# Mutating a minibinder against sirohydrochlorin cobaltochelatase

Target, sirohydrochlorin cobaltochelatase from *Brachymonas denitrificans*: MTEMDGALLVAHGSRDPAWSQPFEAVAQLLKAGRPGLAVELGFVEIQEPKCLAAGDALARQGCRHVLVIPMFLGAGHHVRVDMAKLLEQLSANWRGVEWRLAPAIGEMPAFHQAVAGVLNEALRTRLDV

Starting binder: MDDEFDYLEEMDEDELLAFIDSAALLYLLMAIALANNGGFGFSEEELRKLMESFDRHIREAEKVLEKKKKQ

This is the structural model for those sequences.
Amino acid sequence: MTEMDGALLVAHGSRDPAWSQPFEAVAQLLKAGRPGLAVELGFVEIQEPKCLAAGDALARQGCRHVLVIPMFLGAGHHVRVDMAKLLEQLSANWRGVEWRLAPAIGEMPAFHQAVAGVLNEALRTRLDV
Amino acid sequence: MDDEFDYLEEMDEDELLAFIDSAALLYLLMAIALANNGGFGFSEEELRKLMESFDRHIREAEKVLEKKKKQ
Repeated sequence: MTEMDGALLVAHGSRDPAWSQPFEAVAQLLKAGRPGLAVELGFVEIQEPKCLAAGDALARQGCRHVLVIPMFLGAGHHVRVDMAKLLEQLSANWRGVEWRLAPAIGEMPAFHQAVAGVLNEALRTRLDV
Repeated sequence: MDDEFDYLEEMDEDELLAFIDSAALLYLLMAIALANNGGFGFSEEELRKLMESFDRHIREAEKVLEKKKKQ
């Protein structure tokens, strides 16, 4: 009953059109691995769609339980304030939707393991000399 | 001074830190993909070009941040 049916990826934007490409690729991989999950990418600044519009899109798709995932390494003060404001706005706009804030991706143990994997590969290559 | 990065001058220090965080995350995602012999549907050439771009974004944002600290 508490299974998520939507994911909102929240990132900072840039004027570089290539900036969003890795985020879009992650969103597609997530959709491919979870066919019943709706996934939207929203930006806090600069780039479109903005987070609120992306969240609105998830609600319009019929999502009832949305995990909001900050795509940041450390979720500093600015990020925390922005996330609090976003959840407040989305909850007010969509009373039938539960919006749950995840830890920033850089705080997740699975992300730490991926980084350690990169380091292990680098050490393995050096030892194979 | 670069037209590509002039919008960074309008950011305050907290937003610049969030921008740098995002560029660093993007860089790491591409580095992880490269170390795993690809990923995300990007070629090795595309991964390296993206990493160079994100590194440039970090450096330009750091220049702006340092300027604001001295003001």

All structures and effects on binding are computed predictions, not measurements.

## Helix 2 and the surface around target Trp19

Trial 1 makes Ser22Thr, Leu26Lys and Leu28Ile in the binder's helix 2. The thing to know is that they greatly weaken the predicted interaction. Thr22 and Ile28 both add contacts, but Lys26 places a charge among target Trp19, Pro22 and Phe23. Its hydrogen bond to the Trp19 backbone may not repay the cost of shedding water there. The starting design remains the incumbent.

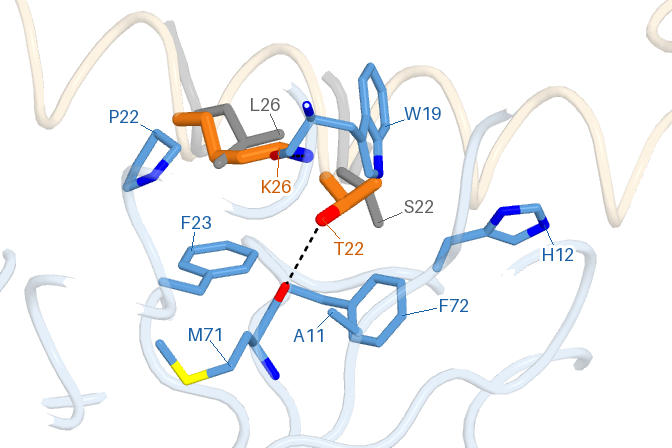
Ser22Thr and Leu26Lys near target His12, Trp19 and Phe23, with old side chains gray, new ones orange and target residues blue. Each close-up shows one of several predicted models, with close polar atoms joined by dashes; the text goes by what most predictions agree on, which may be fewer bonds.

Trial 2 combines Asp21Glu, Leu25Phe and Leu26Ala. What this variant does to predicted binding, relative to the incumbent, is reduce it. Phe25 keeps leucine's greasy surroundings and adds target Phe23, but Ala26 no longer reaches target Trp19. Glu21 loses its packing against target Leu73, though backbone hydrogen bonding persists. Thinner packing at binder positions 21 and 26 could explain the decline.

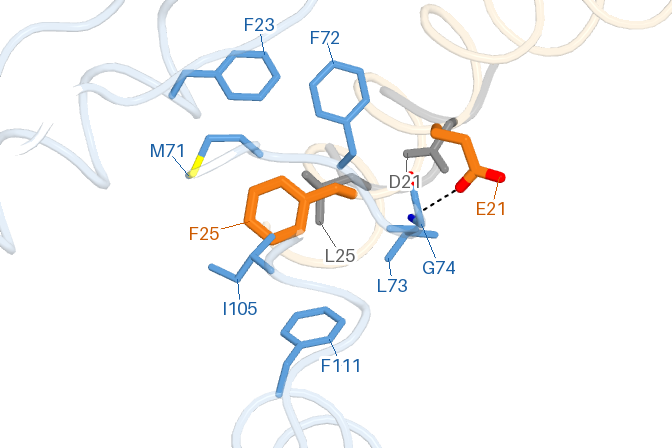
Leu25Phe and Asp21Glu among target Phe23, Phe72, Leu73 and Gly74.

In trial 3, Asp14Phe, Phe19Ala and Ala24Met are strongly unfavorable for modelled binding. Binder Phe19 lies against target His12, Ser14 and Trp19, whereas alanine only grazes His12 and Trp19. Binder Tyr7 also loses target Ser14. Phe14 stays on target His78 and Met24 settles on target Leu73, but this apparently cannot make up for the missing ring.

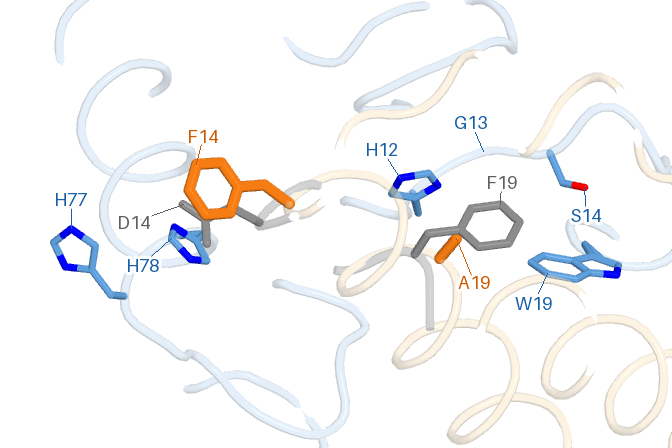
Phe19Ala and Asp14Phe beside target His12, Trp19 and His78.

Trial 4 brings Ser22Thr, Ala23Pro and Ala24Ile, which sharply weaken the predicted interaction. The variant cannot be placed reliably, so its contacts are unknown. Proline lacks the backbone NH a helix needs, and may distort helix 2 just where binder Ala23 meets target Trp19.

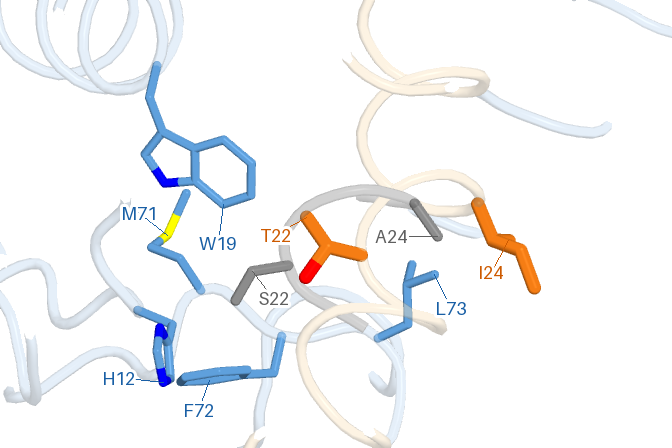
Ser22Thr and Ala24Ile, laid onto the incumbent's pose, near target Trp19, Phe72 and Leu73.

## Flanking contacts from helix 1 and the loop

Trial 5 tests Glu15Leu, Phe42Trp and Leu50Phe, and predicted binding falls far below the incumbent's. Leu15 removes a like-charge clash with target Glu45. In the loop after helix 2, Trp42 trades target Ala25 for Ala18 and hydrogen-bonds to target Gln21, while Phe50 in helix 3 also reaches that alanine. Binder His57 loses its hydrogen bond to target Ser14, but these mostly reasonable contacts do not explain so large a drop.

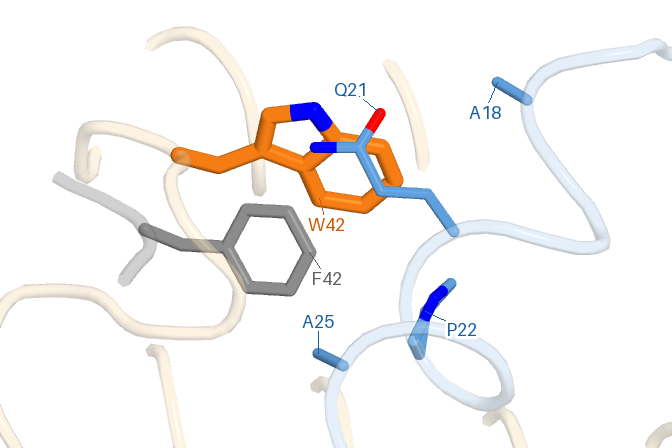
Phe42Trp beside target Ala18, Gln21, Pro22 and Ala25.

In trial 6, Tyr7Trp, Asp21Pro and Met30Glu are predicted to be very unfavorable. Trp7, in helix 1, keeps tyrosine's packing but loses its hydrogen bonds to target Ser14 and the Arg15 backbone. Pro21 gives up the bond to target Gly74 and may strain helix 2. Glu30 sets a charge against nonpolar target Pro22. Any of these could contribute.

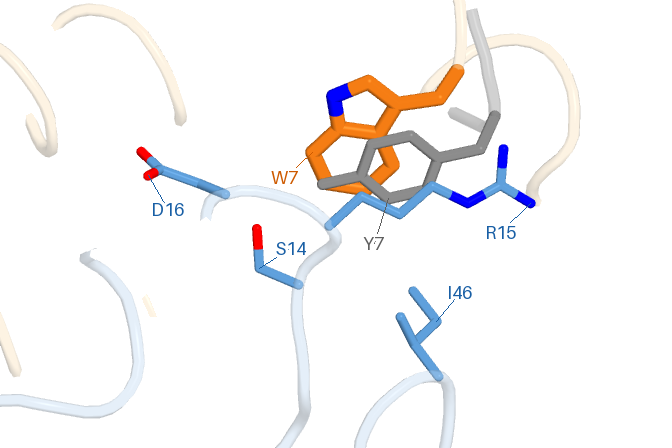
Tyr7Trp near target Ser14, Arg15 and Ile46.

Trial 7 makes Ser22Asp, Leu26Met and Phe42Arg, which are expected to weaken the interaction severely. Met26 preserves leucine's contacts. Asp22 leaves target Trp19 for His12, and Arg42 exchanges packing on target Gln21, Pro22 and Ala25 for a hydrogen bond to that glutamine. Charges seem poor substitutes on these largely nonpolar surfaces.

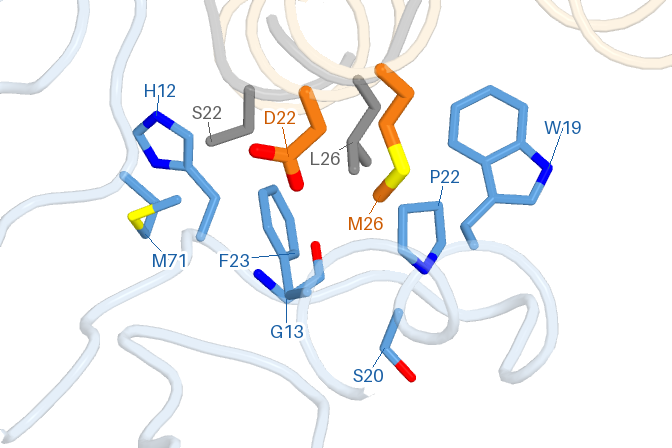
Leu26Met and Ser22Asp near target His12, Trp19 and Phe23.

## Along the face of helix 2

Trial 8 combines Glu15Ser, Ser22Thr and Ala35Val. What they do to predicted binding is improve it. Ser15 replaces the repulsion from target Glu45 with a hydrogen bond. Thr22 bonds to the target's His12 backbone and extends its packing from Trp19 to His12 and Phe23. Val35 keeps target Val118 and adds Glu121.

No mutation can be credited alone, and Thr22 also appears in trials 1 and 4, where its companions may have masked any benefit. All three carry forward in the new incumbent.

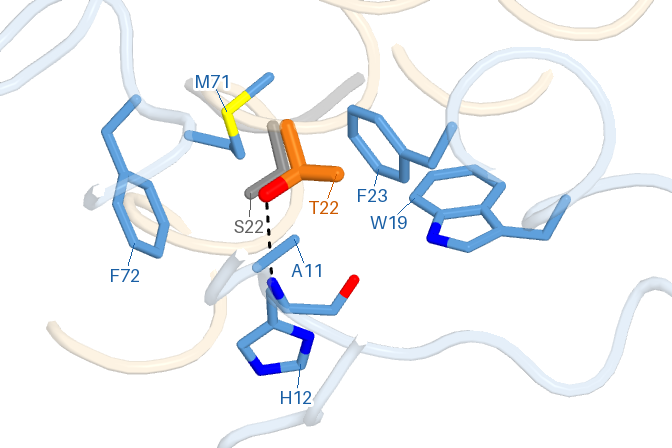
Ser22Thr among target His12, Trp19 and Phe23.

In trial 9, Ser15Asn, Thr22Trp and Phe42Tyr are highly unfavorable for computed binding. No dependable complex emerges. Thr22 fits between target His12, Trp19 and Phe23, and an indole may simply be too large for that space, although the other mutations could share the blame.

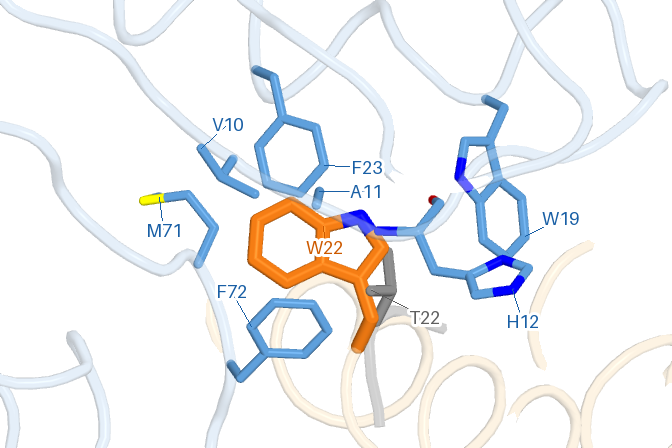
Thr22Trp, laid onto the incumbent's pose, near target His12, Trp19 and Phe23.

Trial 10 introduces Asp14Thr, Ala23Phe and Leu25Trp, which greatly weaken the predicted interaction and leave the binder's position uncertain. In the incumbent, Ala23 already touches target Trp19, and Leu25 is surrounded by target Phe23, Met71, Leu73, Ile105 and Phe111. Enlarging both plausibly overfills the interface.

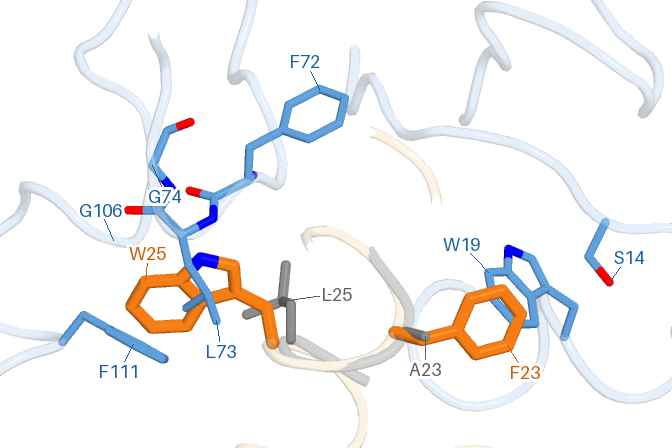
Leu25Trp and Ala23Phe, laid onto the incumbent's pose, near target Trp19, Leu73 and Phe111.

Trial 11 tests Asp21Met, Leu25Met and Leu26Thr. Their effect on modelled binding is a steep reduction, again without a trustworthy placement. Methionine cannot mimic a carboxylate beside the target's Leu73 and Gly74 backbone, and threonine offers less nonpolar surface than leucine to target Trp19 and Phe23. Both explanations are tentative.

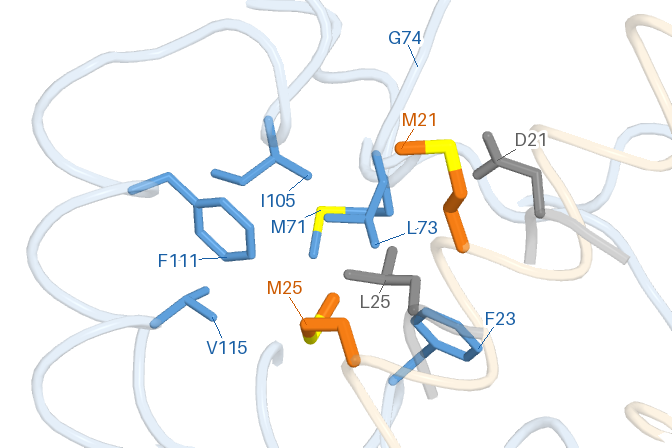
Leu25Met and Asp21Met near target Met71, Leu73, Gly74 and Phe111.

## Helix 3 and the neighboring contacts

In trial 12, Asp21Gln, Ile32His and Phe54Tyr are about neutral for predicted binding. Binder Gln21 retains the hydrogen bonds to the target's Leu73 and Gly74 backbone, suggesting that a charge is not essential here. His32 still rests on target Ala114 and Val118. Tyr54, in helix 3, keeps target Trp19 and Pro22 and adds a bond to the Trp19 backbone, while binder His57 loses its bond to target Asp16. The incumbent stays.

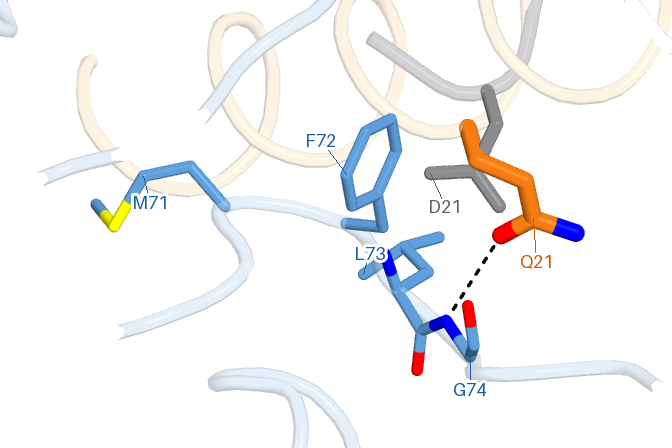
Asp21Gln beside target Phe72, Leu73 and Gly74.

Trial 13 makes Leu29Val, Met30Ala and Leu50Phe. The thing to know is that they leave the predicted interaction much as it was. Val29 only brushes target Phe23 and Ala30 lets go of target Pro22, but Phe50 packs against target Gln21 and Pro22, where leucine made little contact. Gains and losses may cancel, and none of these mutations is kept.

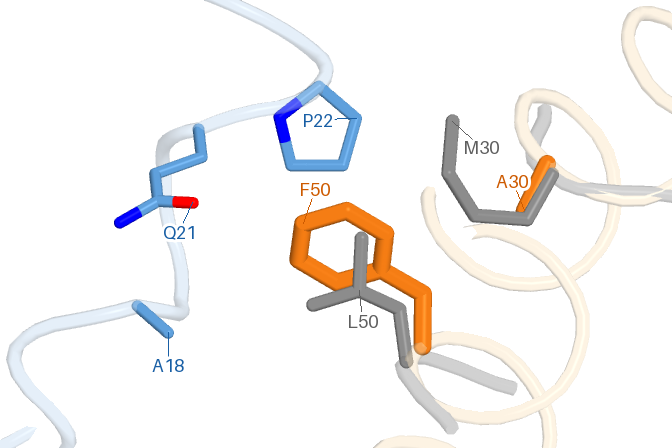
Leu50Phe and Met30Ala near target Ala18, Gln21 and Pro22.

Trial 14 combines Leu28Lys, Ala31Gly and Phe40Trp, which cut predicted binding drastically, and the binder shifts. Lys28 abandons target Leu73 and Phe111, while Gly31 loses a faint contact with target Val118 and may loosen helix 2. In the loop, Trp40 moves from target Ala25, Val26 and Leu29 to Pro22. Losing both hydrophobic footholds could account for the movement.

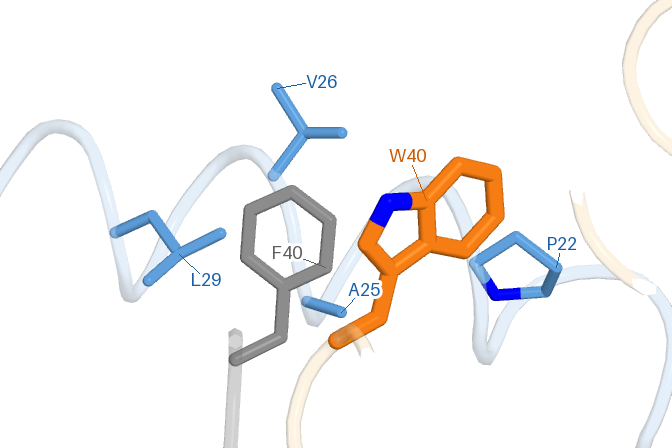
Phe40Trp near target Pro22, Ala25, Val26 and Leu29.

In trial 15, Tyr7Gln, Thr22Met and Phe54Trp are strongly unfavorable for predicted binding. Gln7 loses tyrosine's hydrogen bonds and its contact with target Ile46. Met22 packs broadly but lacks threonine's bond to the target's His12 backbone. Trp54 keeps the same partners, so the lost hydrogen bonds are the likelier cause.

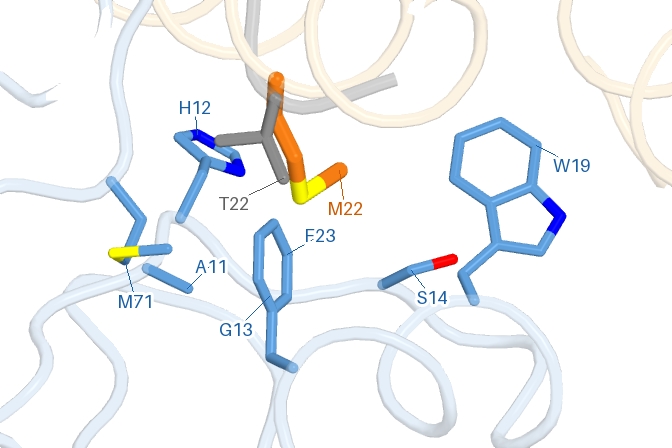
Thr22Met among target His12, Gly13, Trp19 and Phe23.

## Around target His78 and Pro22

Trial 16 brings Asp14Arg, Met30Trp and Leu34Val, which weaken the modelled interaction. Arg14 keeps target His78 and gains a salt bridge to target Asp82, and Trp30 spreads from target Pro22 onto Gln21. Position 34 has no lasting contact either way. Binder Phe42 loses target Ala25 and binder His57 its bond to target Asp16, but both losses also occur in the neutral trial 12, so the contacts leave this decline unexplained.

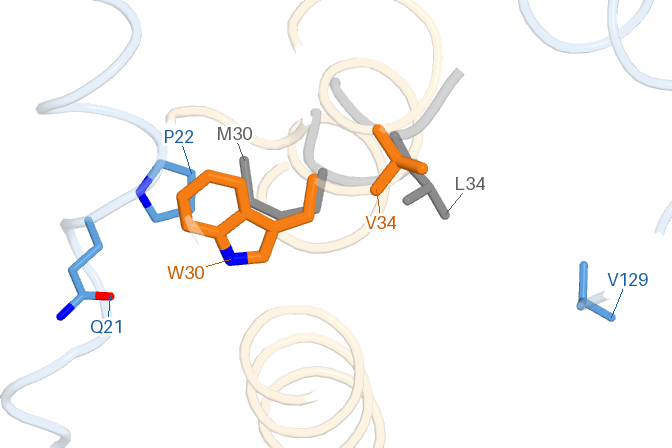
Met30Trp and Leu34Val, shown with target Gln21, Pro22 and Val129.

Trial 17 tests Ala18Asp, Phe40Leu and Leu50Phe. What this variant does to predicted binding is improve it. Asp18 keeps target His12, adds Phe72 and hydrogen-bonds to His78, whose imidazole suits a carboxylate. Leu40 covers target Ala25, Val26 and Leu29 as phenylalanine did. Phe50 again meets target Gln21 and Pro22, while binder Ser53 loses its bond to target Asp16.

Phe50 has now accompanied worse, unchanged and better predictions, so Asp18 is an appealing explanation, though it is not isolated. All three mutations are kept.

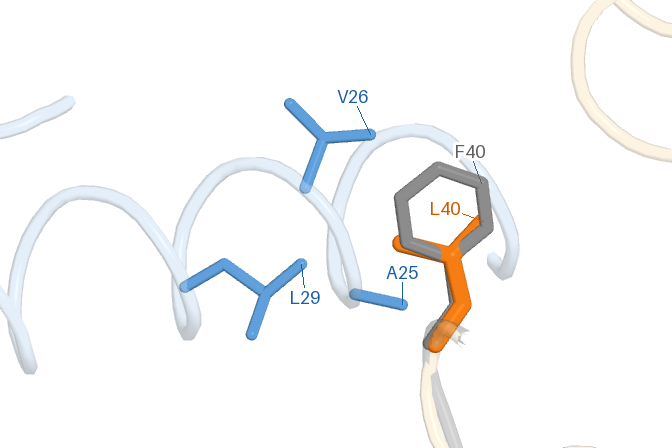
Phe40Leu against target Ala25, Val26 and Leu29.

## What this target wants from a binder

The best design is that of trial 17, carrying Glu15Ser, Ala18Asp, Ser22Thr, Ala35Val, Phe40Leu and Leu50Phe. Its interface is modelled with confidence, and it is predicted to bind better than the start.

Final binder: MDDEFDYLEEMDEDSLLDFIDTAALLYLLMAIALVNNGGLGFSEEELRKFMESFDRHIREAEKVLEKKKKQ

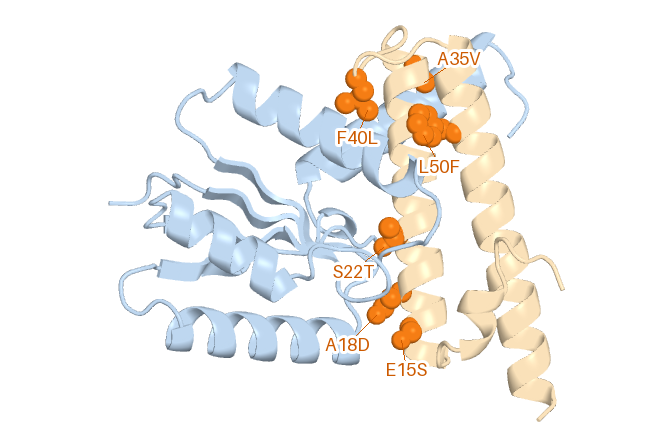
The final complex, with the target pale blue, the binder pale orange and side chains that differ from the start as orange spheres.

Because mutations come in groups, preferences at single positions remain inferences. The predictions favor a hydrophobic face on helix 2: binder Phe19 against target His12 and Trp19, and leucines at 25, 26 and 28 across the surface running from target Trp19 and Phe23 to Leu73 and Phe111. Binder position 22 suits threonine, which both packs and hydrogen-bonds, with a small alanine beside it at 23. Binder Val35, Leu40, Phe42, Phe50 and Phe54 extend the nonpolar cover.

Around this core, the predictions favor well-matched polar groups on the binder: Tyr7 for target Ser14 and Arg15, Ser15 for target Glu45, Asp18 for target His78, and aspartate or glutamine at 21 for the target's Leu73 and Gly74 backbone. They disfavor designs with proline within helix 2, charges at binder positions 22, 26, 28 or 42, tryptophan at 22, 25 or 40, or alanine at 19 or 26.